# Fitting an antibody to the polar face of an acyl carrier protein

A surface that mixes acidic, basic and aliphatic side chains poses an awkward chemical problem. A binder must cover the nonpolar patches, replace the hydrogen bonds that polar groups lose when water is displaced, and accommodate charges of both signs. The target here was such a protein, an acyl carrier protein from Myxococcia, and the binder was an antibody Fv.

Target sequence: MHTDEQIITLFKEAVKEVDTGTKVGDVTMATELSSLGLDSVMTMEVIGVMEEKLNIRFPDEDLATIKRMGDLAGLVRKLS

Starting Fv: VH: QVQLVQSGAEVKKPGSSVKVSCKASGYTFSSYASHWVRQAPGQGLEWMGWIIPFADMTQYNEKFKGRVTITADKSTSTAYMELSSLRSEDTAVYYCARLTNKDAYWGQGTTVTVSS VL: DIQMTQSPSSLSASVGDRVTITCKASQNIDNRLAWYQQKPGKAPKSLISSATTLQSGVPSRFSGSGSGTDFTLTISSLQPEDFATYFCQQQVSGKFTFGQGTKVEIK

The predicted pose of the binder on its target:
């Protein structure tokens, strides 16, 4: 089972791959993804990078439910 | 050029352990999952697990849960797979691979023979 | 876990034949399916990713089709170098599963 820290680490690496200039600060499971300075296009690109690294596919209906880091982490665990 | 080079063949007794290495070159090792897949003689491919070295993140096939450990050494760009409590049915060729949804690269395979 | 079932398990064919191999997933995997070729004593070689995308250096006689649960690998005109075992693989969960393989033999 993937830990919160592992998933956050992978997420932060994915953000760097999408835009090297964007720095995300402290991230917890409660953190709203919208608060990280990512627009909706960048957020989808970050999720796409995570899909590639984890070899998973997030169903479109599940993507619409993601508001907080915890929501993303829950889907990663469910699909892993 | 992506290249995966594995350690040599092993002959093991039942109940022992084996650790196979896979040295990667030609890509950013820490950023990609290193997979382990085995193939028993005359049989199909069986996925064992993967590691993403950057996050020290692993996933295992539950069939091997408790017997397989996959690790990585980022400084040498080397992945390892250790299988414990060996049985005769663990006799197989063990492959490391970089498998993505776009491409795949495979090591040459390591024959592990478990003789009783 | 997602089960991948290939059929047939083996087939005999002549050079020039059209060969069709199928792969069925136990649940919807969208287009996240890869095909591999394996010759005796060799590691698998990637043929197709994402159900339909031909890999670099793979001859155009190979094609993939399908989505959801039912997938097909087609060799339009079998060549002597195509006698091998073929595997499908799902790529929608972090836990990979391969089909059991299809051995293509010369008749």
């Amino acid at each position: 089972m993937h830990t919160d820290e592992q998933i956050i680490t992978l997420f932060k690496e994915a953000v760097k791959e999408v835009d090297t200039g964007t720095k995300v600060g402290d991230v917890t499971m409660a953190t709203e993804l919208s608060s990280l300075g990512l627009d909706s296009v960048m957020t989808m690109e970050v999720i796409g990078v995570m899909e590639e690294k984890l070899n998973i596919r997030f169903p479109d209906e599940d993507l619409a439910t993601i508001k907080r880091m915890g929501d993303l982490a829950g889907l990663v665990r469910k699909l892993s | 050029q992506v290249q995966l080079v594995q350690s040599g063949a092993e002959v093991k007794k039942p109940g022992s352990s084996v650790k196979v290495s896979c040295k990667a070159s030609g890509y950013t090792f820490s950023s990609y999952a290193s997979h382990w897949v085995r193939q028993a003689p005359g049989q199909g491919l069986e996925w064992m697990g993967w590691i993403i070295p950057f996050a020290d993140m692993t996933q295992y096939n539950e069939k091997f849960k408790g017997r397989v450990t996959i690790t990585a050494d980022k400084s040498t760009s080397t992945a390892y797979m250790e299988l414990s409590s060996l049985r005769s049915e663990d006799t197989a060729v063990y492959y490391c691979a970089r498998l993505t949804n776009k491409d795949a690269y495979w090591g040459q395979g390591t024959t592990v023979t478990v003789s009783s | 876990d997602i089960q991948m079932t290939q059929s047939p398990s083996s087939l005999s064919a002549s050079v020039g034949d059209r060969v069709t191999i199928t792969c069925k997933a136990s649940q919807n995997i969208d287009n996240r399916l890869a095909w591999y070729q394996q010759k005796p004593g060799k590691a698998p070689k990637s043929l197709i990713s994402s159900a339909t995308t031909l890999q670099s250096g793979v001859p155009s006689r190979f094609s993939g089709s399908g989505s959801g649960t039912d997938f097909t690998l087609t060799i339009s005109s079998l060549q002597p170098e195509d006698f091998a075992t073929y595997f499908c693989q799902q790529q929608v969960s972090g836990k990979f599963t391969f089909g059991q393989g299809t051995k293509v033999e010369i008749k």

All structures and changes in binding described here came from computation, not experiment. Residues are numbered sequentially along each chain, without a standard antibody scheme. Those marked heavy or light belong to the antibody, and all others to the target.

In the starting model, heavy CDR-H2 lay against the target's N-terminal helix, from Gln6 to Glu13, and reached His2. The other contacting loops mostly met the stretch from Lys53 to Arg57 and the C-terminal Leu79 and Ser80. Each mutant was compared with the baseline, the best design up to that point.

## 1. Light arginine 32 to serine

For the light arginine 32 to serine mutant, the interface was predicted to bind better. The CDR-L1 arginine had hydrogen-bonded to the backbone of target Ile56, but it also lay against Arg57, bringing like charges together. Serine only grazed Arg57. Relief of that repulsion probably outweighed the loss of the hydrogen bond and of a salt bridge from light Asp30 to Arg57. The heavy chain also shifted, bringing heavy Tyr32 against Lys53 and heavy Thr100 against Glu52. This mutant became the baseline.

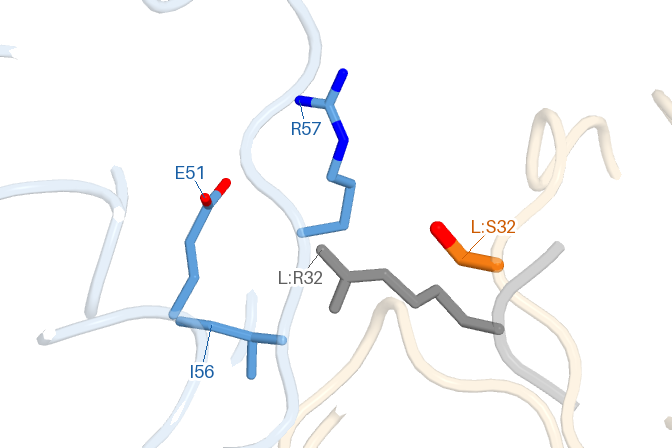
Light arginine 32 (gray) to serine (orange), with target Glu51, Ile56 and Arg57 in blue. Only one of the repeated predictions is pictured each time, with dashes for its possible hydrogen bonds; the text counts only contacts that most of the models share.

## 2. Heavy tyrosine 32 to serine

Replacing heavy tyrosine 32 with serine sharply reduced predicted affinity. The CDR-H1 ring had rested against target Lys53, whose long methylene chain suits an aromatic neighbor. Serine could hardly supply that surface, although the mutant gave no reliable model in which to check the explanation. Tyrosine stayed.

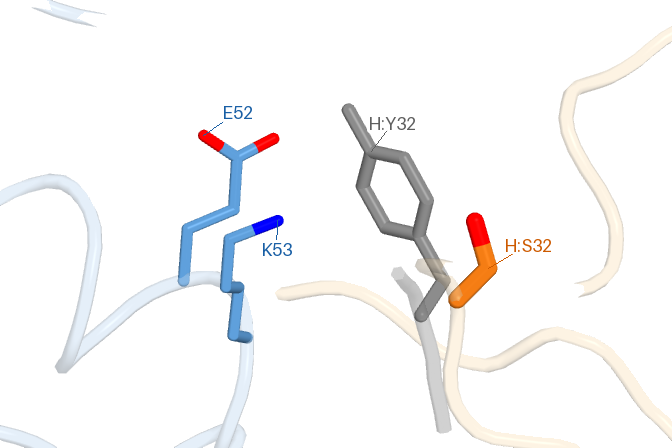
Heavy tyrosine 32 to serine, with target Glu52 and Lys53.

## 3. Heavy serine 31 to aspartate

What heavy serine 31 to aspartate did to predicted binding was weaken it greatly. This CDR-H1 serine had hydrogen-bonded to target Glu13 and, through its backbone, to Lys53. The mutant could not be placed on the target with confidence, but a likely cause was the exchange of a hydroxyl donor for a carboxylate facing Glu13, with Glu17 nearby. Serine was kept.

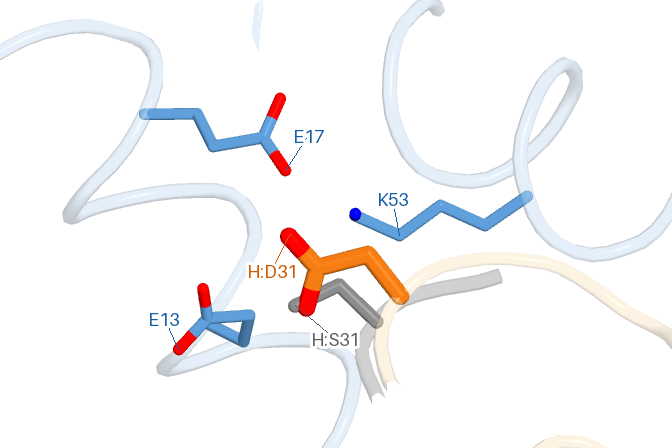
Heavy serine 31 to aspartate, with target Glu13, Glu17 and Lys53.

## 4. Heavy lysine 102 to glutamate

The outcome of heavy lysine 102 to glutamate was a less stable modelled complex. The CDR-H3 lysine had lain against target Glu52, and the replacement put a negative charge beside that acid. Repulsion plausibly displaced the loop, since heavy Asn101 lost Glu52 and heavy Thr100 lost its backbone hydrogen bond to Asn55. The baseline stood.

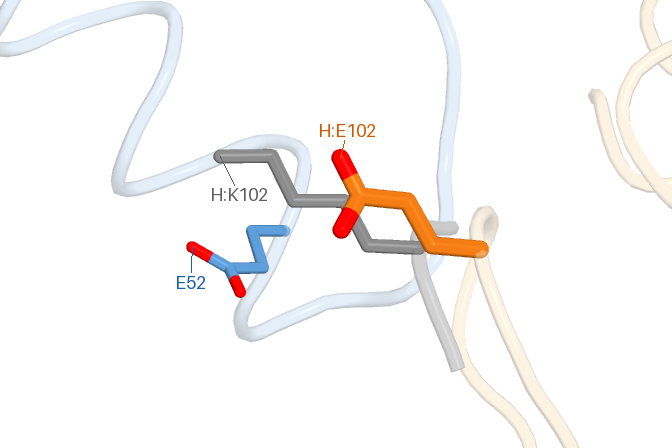
Heavy lysine 102 to glutamate, with target Glu52.

## 5. Heavy leucine 99 to phenylalanine

With heavy leucine 99 changed to phenylalanine, the interface was predicted to bind far worse. Leucine, in CDR-H3, had only brushed target Asn55. Phenylalanine made a backbone hydrogen bond to it, and new bonds joined heavy His35 to Asn55 and heavy Tyr32 to Glu17. However, heavy Thr100 and Asn101 both left Glu52, and heavy Thr100 lost its bond to Asn55. These mixed changes did not explain so large a penalty. Leucine remained.

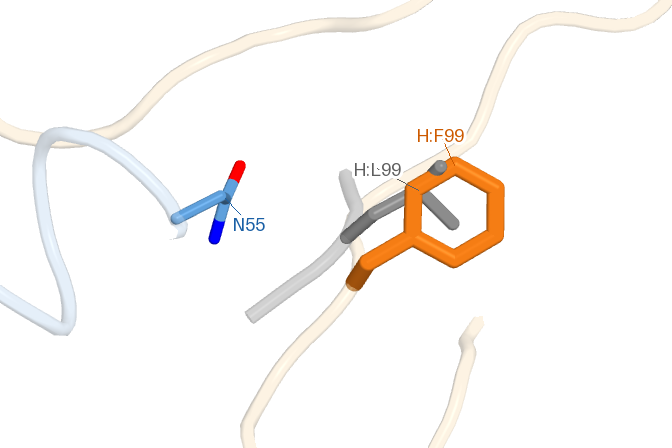
Heavy leucine 99 to phenylalanine, with target Asn55.

## 6. Heavy glutamine 59 to aspartate

The heavy glutamine 59 to aspartate replacement lowered computed affinity. From CDR-H2, glutamine had reached both ends of the target, hydrogen-bonding to His2 and resting against Ser80. Aspartate scarcely reached either, probably because it is one carbon shorter, and its charge may have been unwelcome near the target's C-terminus. Several CDR-H1 and CDR-H3 contacts also lapsed. Glutamine was retained.

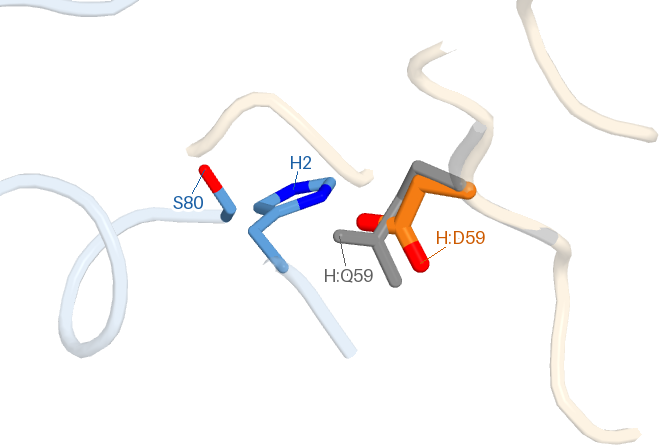
Heavy glutamine 59 to aspartate, with target His2 and Ser80.

## 7. Light serine 32 to tyrosine

Light serine 32 to tyrosine weakened predicted binding. The ring lay against target Arg57, which serine had hardly met, and such a pairing is often favorable. Yet heavy Tyr32 lost Lys53, heavy Ala55 lost Thr9, and heavy Thr100 lost its bond to Asn55. Since both arginine and tyrosine fared worse than serine, bulk here may have disturbed the seating of the heavy chain. Serine stayed.

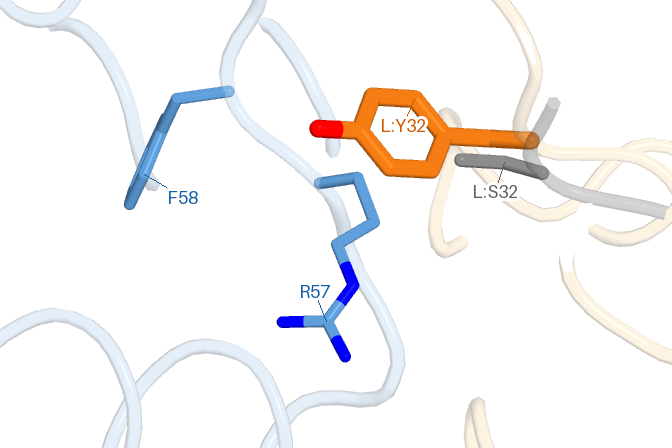
Light serine 32 to tyrosine, with target Arg57 and Phe58.

## 8. Heavy aspartate 56 to methionine

The outcome of heavy aspartate 56 to methionine was a severely destabilized predicted complex, with no dependable binding arrangement. The aspartate had bonded to target Gln6 only through its backbone, which methionine shares, so the contacts did not explain the result. Aspartate often stabilizes tight turns and may have helped shape CDR-H2. It was kept.

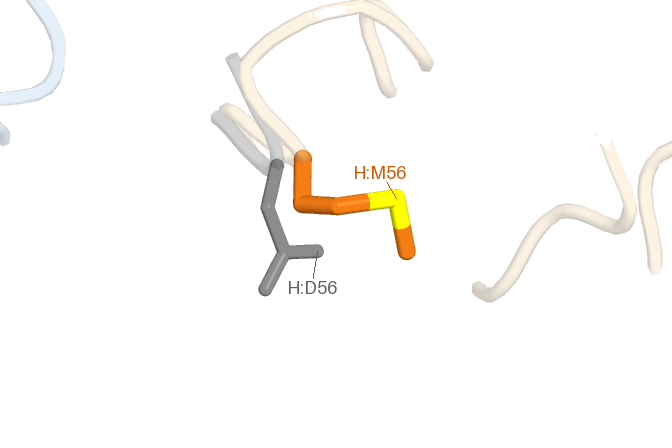
Heavy aspartate 56 to methionine, with no target residue close enough to be drawn.

## 9. Light serine 93 to tyrosine

The light serine 93 to tyrosine mutant was predicted to bind much worse. The CDR-L3 serine had hydrogen-bonded to the backbone of target Leu79. Tyrosine carries its hydroxyl much farther out and may not have fitted, though its model was too uncertain to show this. The baseline was unchanged.

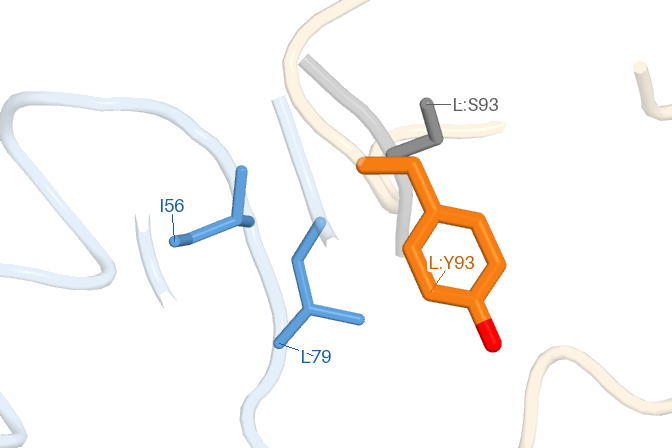
Light serine 93 to tyrosine, with target Ile56 and Leu79.

## 10. Heavy asparagine 101 to arginine

The heavy asparagine 101 to arginine replacement was roughly neutral with respect to predicted affinity. Asparagine, in CDR-H3, had contacted target Glu52, whereas arginine stretched across Glu51, Asn55 and Arg57. The broader contact was perhaps offset by repulsion from Arg57 and by heavy Tyr32 leaving Lys53. Asparagine remained.

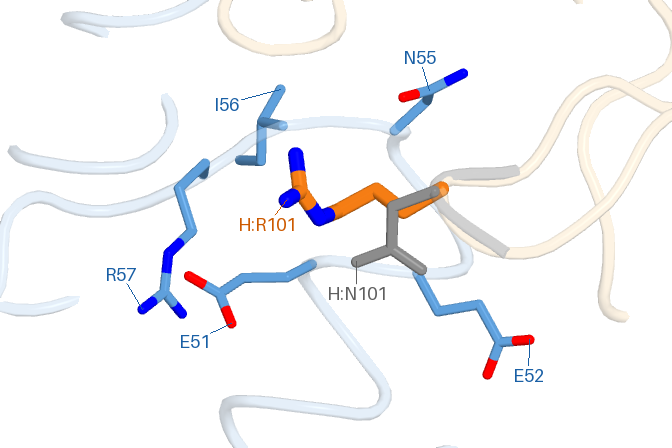
Heavy asparagine 101 to arginine, with target Glu51, Glu52, Asn55, Ile56 and Arg57.

## 11. Heavy phenylalanine 54 to serine

What heavy phenylalanine 54 to serine did to predicted binding was strengthen it greatly. The CDR-H2 ring had covered target Thr9 and Glu13 without offering either a hydrogen bond. Serine bonded to Glu13, and a hydroxyl presumably suited that carboxylate better than a nonpolar cover did. Nearby, heavy Met57 gained contact with Ile7, while heavy Ile52 left Leu54. This mutant became the baseline.

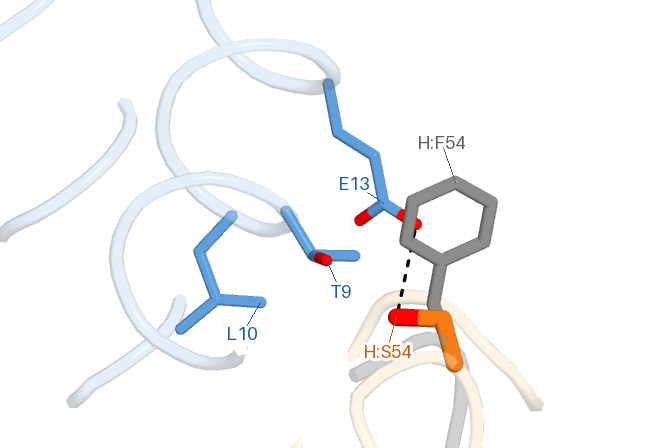
Heavy phenylalanine 54 to serine, with target Thr9, Leu10 and Glu13.

## 12. Light lysine 95 to threonine

Light lysine 95 to threonine left the modelled complex about as stable as before. The CDR-L3 lysine had rested against target Ser80, while threonine only skimmed Leu79 and Ser80. This contact apparently contributed little. Lysine stayed.

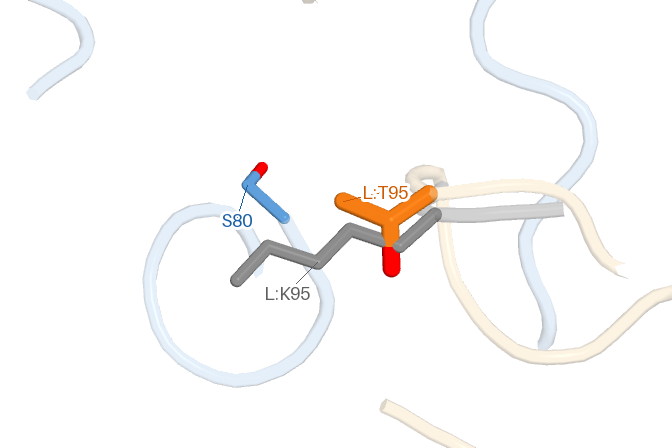
Light lysine 95 to threonine, with target Ser80.

## 13. Heavy threonine 100 to serine

For heavy threonine 100 to serine, predicted binding was essentially no different. Without the methyl group, this CDR-H3 residue kept only faint contact with target Glu52 and Asn55. Heavy Arg98 gained a salt bridge to Glu52, perhaps compensating for the lost hydrogen bonds from heavy Leu99 to Asn55 and from light Ser93 to Leu79. Threonine was retained.

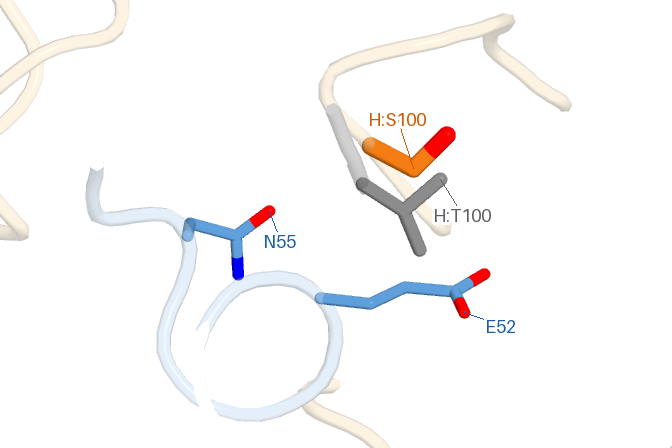
Heavy threonine 100 to serine, with target Glu52 and Asn55.

## 14. Heavy leucine 99 to tyrosine

The heavy leucine 99 to tyrosine replacement enhanced predicted affinity. In this baseline, leucine already made a backbone hydrogen bond to target Asn55, and tyrosine preserved it. The gains lay elsewhere: heavy Ala33 bonded backbone to backbone with Lys53, and heavy Ile52 and Met57 closed against Leu54, although light Gly94 lost its bond to Leu79.

Aromatic bulk alone could not account for this, given the result with phenylalanine. The hydroxyl may have mattered, but so may the baseline, which now carried heavy Ser54. Tyrosine was carried forward.

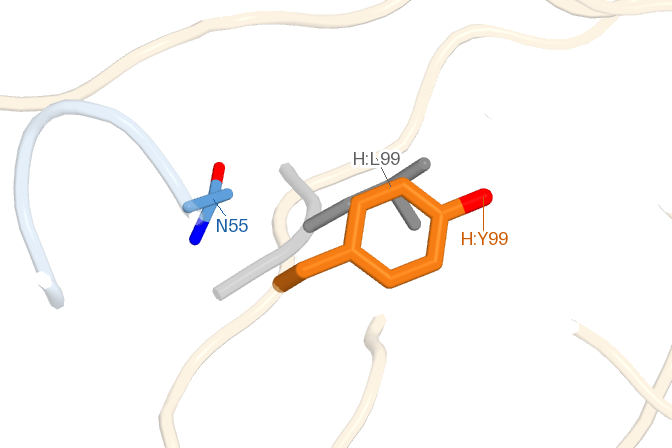
Heavy leucine 99 to tyrosine, with target Asn55.

## 15. Heavy serine 54 to glycine

Heavy serine 54 to glycine greatly weakened predicted binding. The hydrogen bond to target Glu13 vanished, leaving only slight contact with Thr9. Heavy Ala55 also lost Gln6 and Thr9, and heavy Ala33 lost Lys53. Serine had now surpassed both a larger and a smaller residue, suggesting that its hydroxyl mattered, although glycine's flexibility may have added to the loss. Serine stayed.

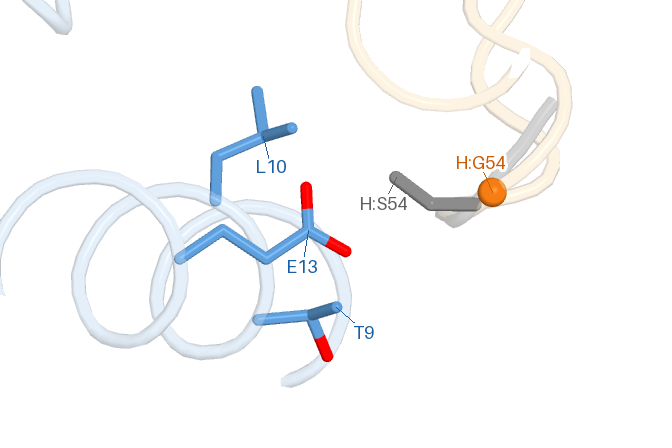
Heavy serine 54 to glycine, with target Thr9, Leu10 and Glu13.

## The resulting design

The best design was mutant 14, combining light arginine 32 to serine, heavy phenylalanine 54 to serine and heavy leucine 99 to tyrosine. It was predicted to bind far better than the starting Fv, and its interface was modelled with confidence.

Final Fv: VH: QVQLVQSGAEVKKPGSSVKVSCKASGYTFSSYASHWVRQAPGQGLEWMGWIIPSADMTQYNEKFKGRVTITADKSTSTAYMELSSLRSEDTAVYYCARYTNKDAYWGQGTTVTVSS VL: DIQMTQSPSSLSASVGDRVTITCKASQNIDNSLAWYQQKPGKAPKSLISSATTLQSGVPSRFSGSGSGTDFTLTISSLQPEDFATYFCQQQVSGKFTFGQGTKVEIK

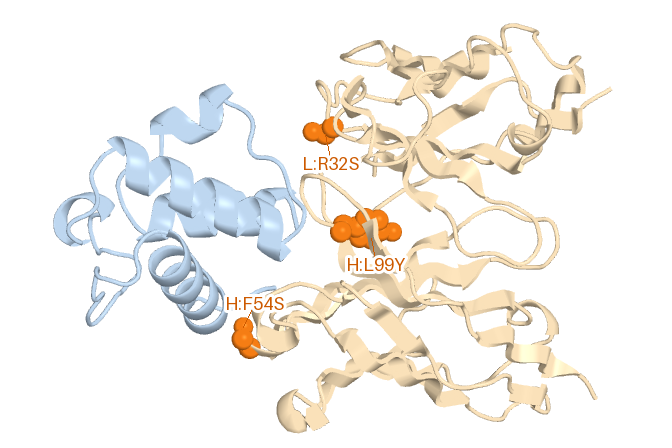
The whole final complex, with the target pale blue, the binder pale orange and the side chains that differ from the start as orange spheres.

## What this target wants from a binder

The predictions favored small hydroxyl side chains at heavy 31 and 54, facing target Glu13, and tyrosine at heavy 32, which covered Glu52 and Lys53 and bonded to Glu17. Heavy Trp50, Ile52 and Met57 supplied nonpolar cover around Leu10 and Leu54, though they were never varied. Target Asn55 was held by heavy His35, light Phe96, and the backbones of heavy Tyr99 and light Gly94, while light Val92 paired backbones with Arg57.

The models also preferred aspartate at heavy 56, the reach of glutamine at heavy 59, and compact serines at light 32 and 93. Heavy 100, heavy 101 and light 95 tolerated the replacements tried. The features to avoid, on these predictions, were acids facing Glu13 or Glu52, a bulky or positive residue at light 32 beside Arg57, and a side chain at heavy 54 unable to hydrogen-bond to Glu13.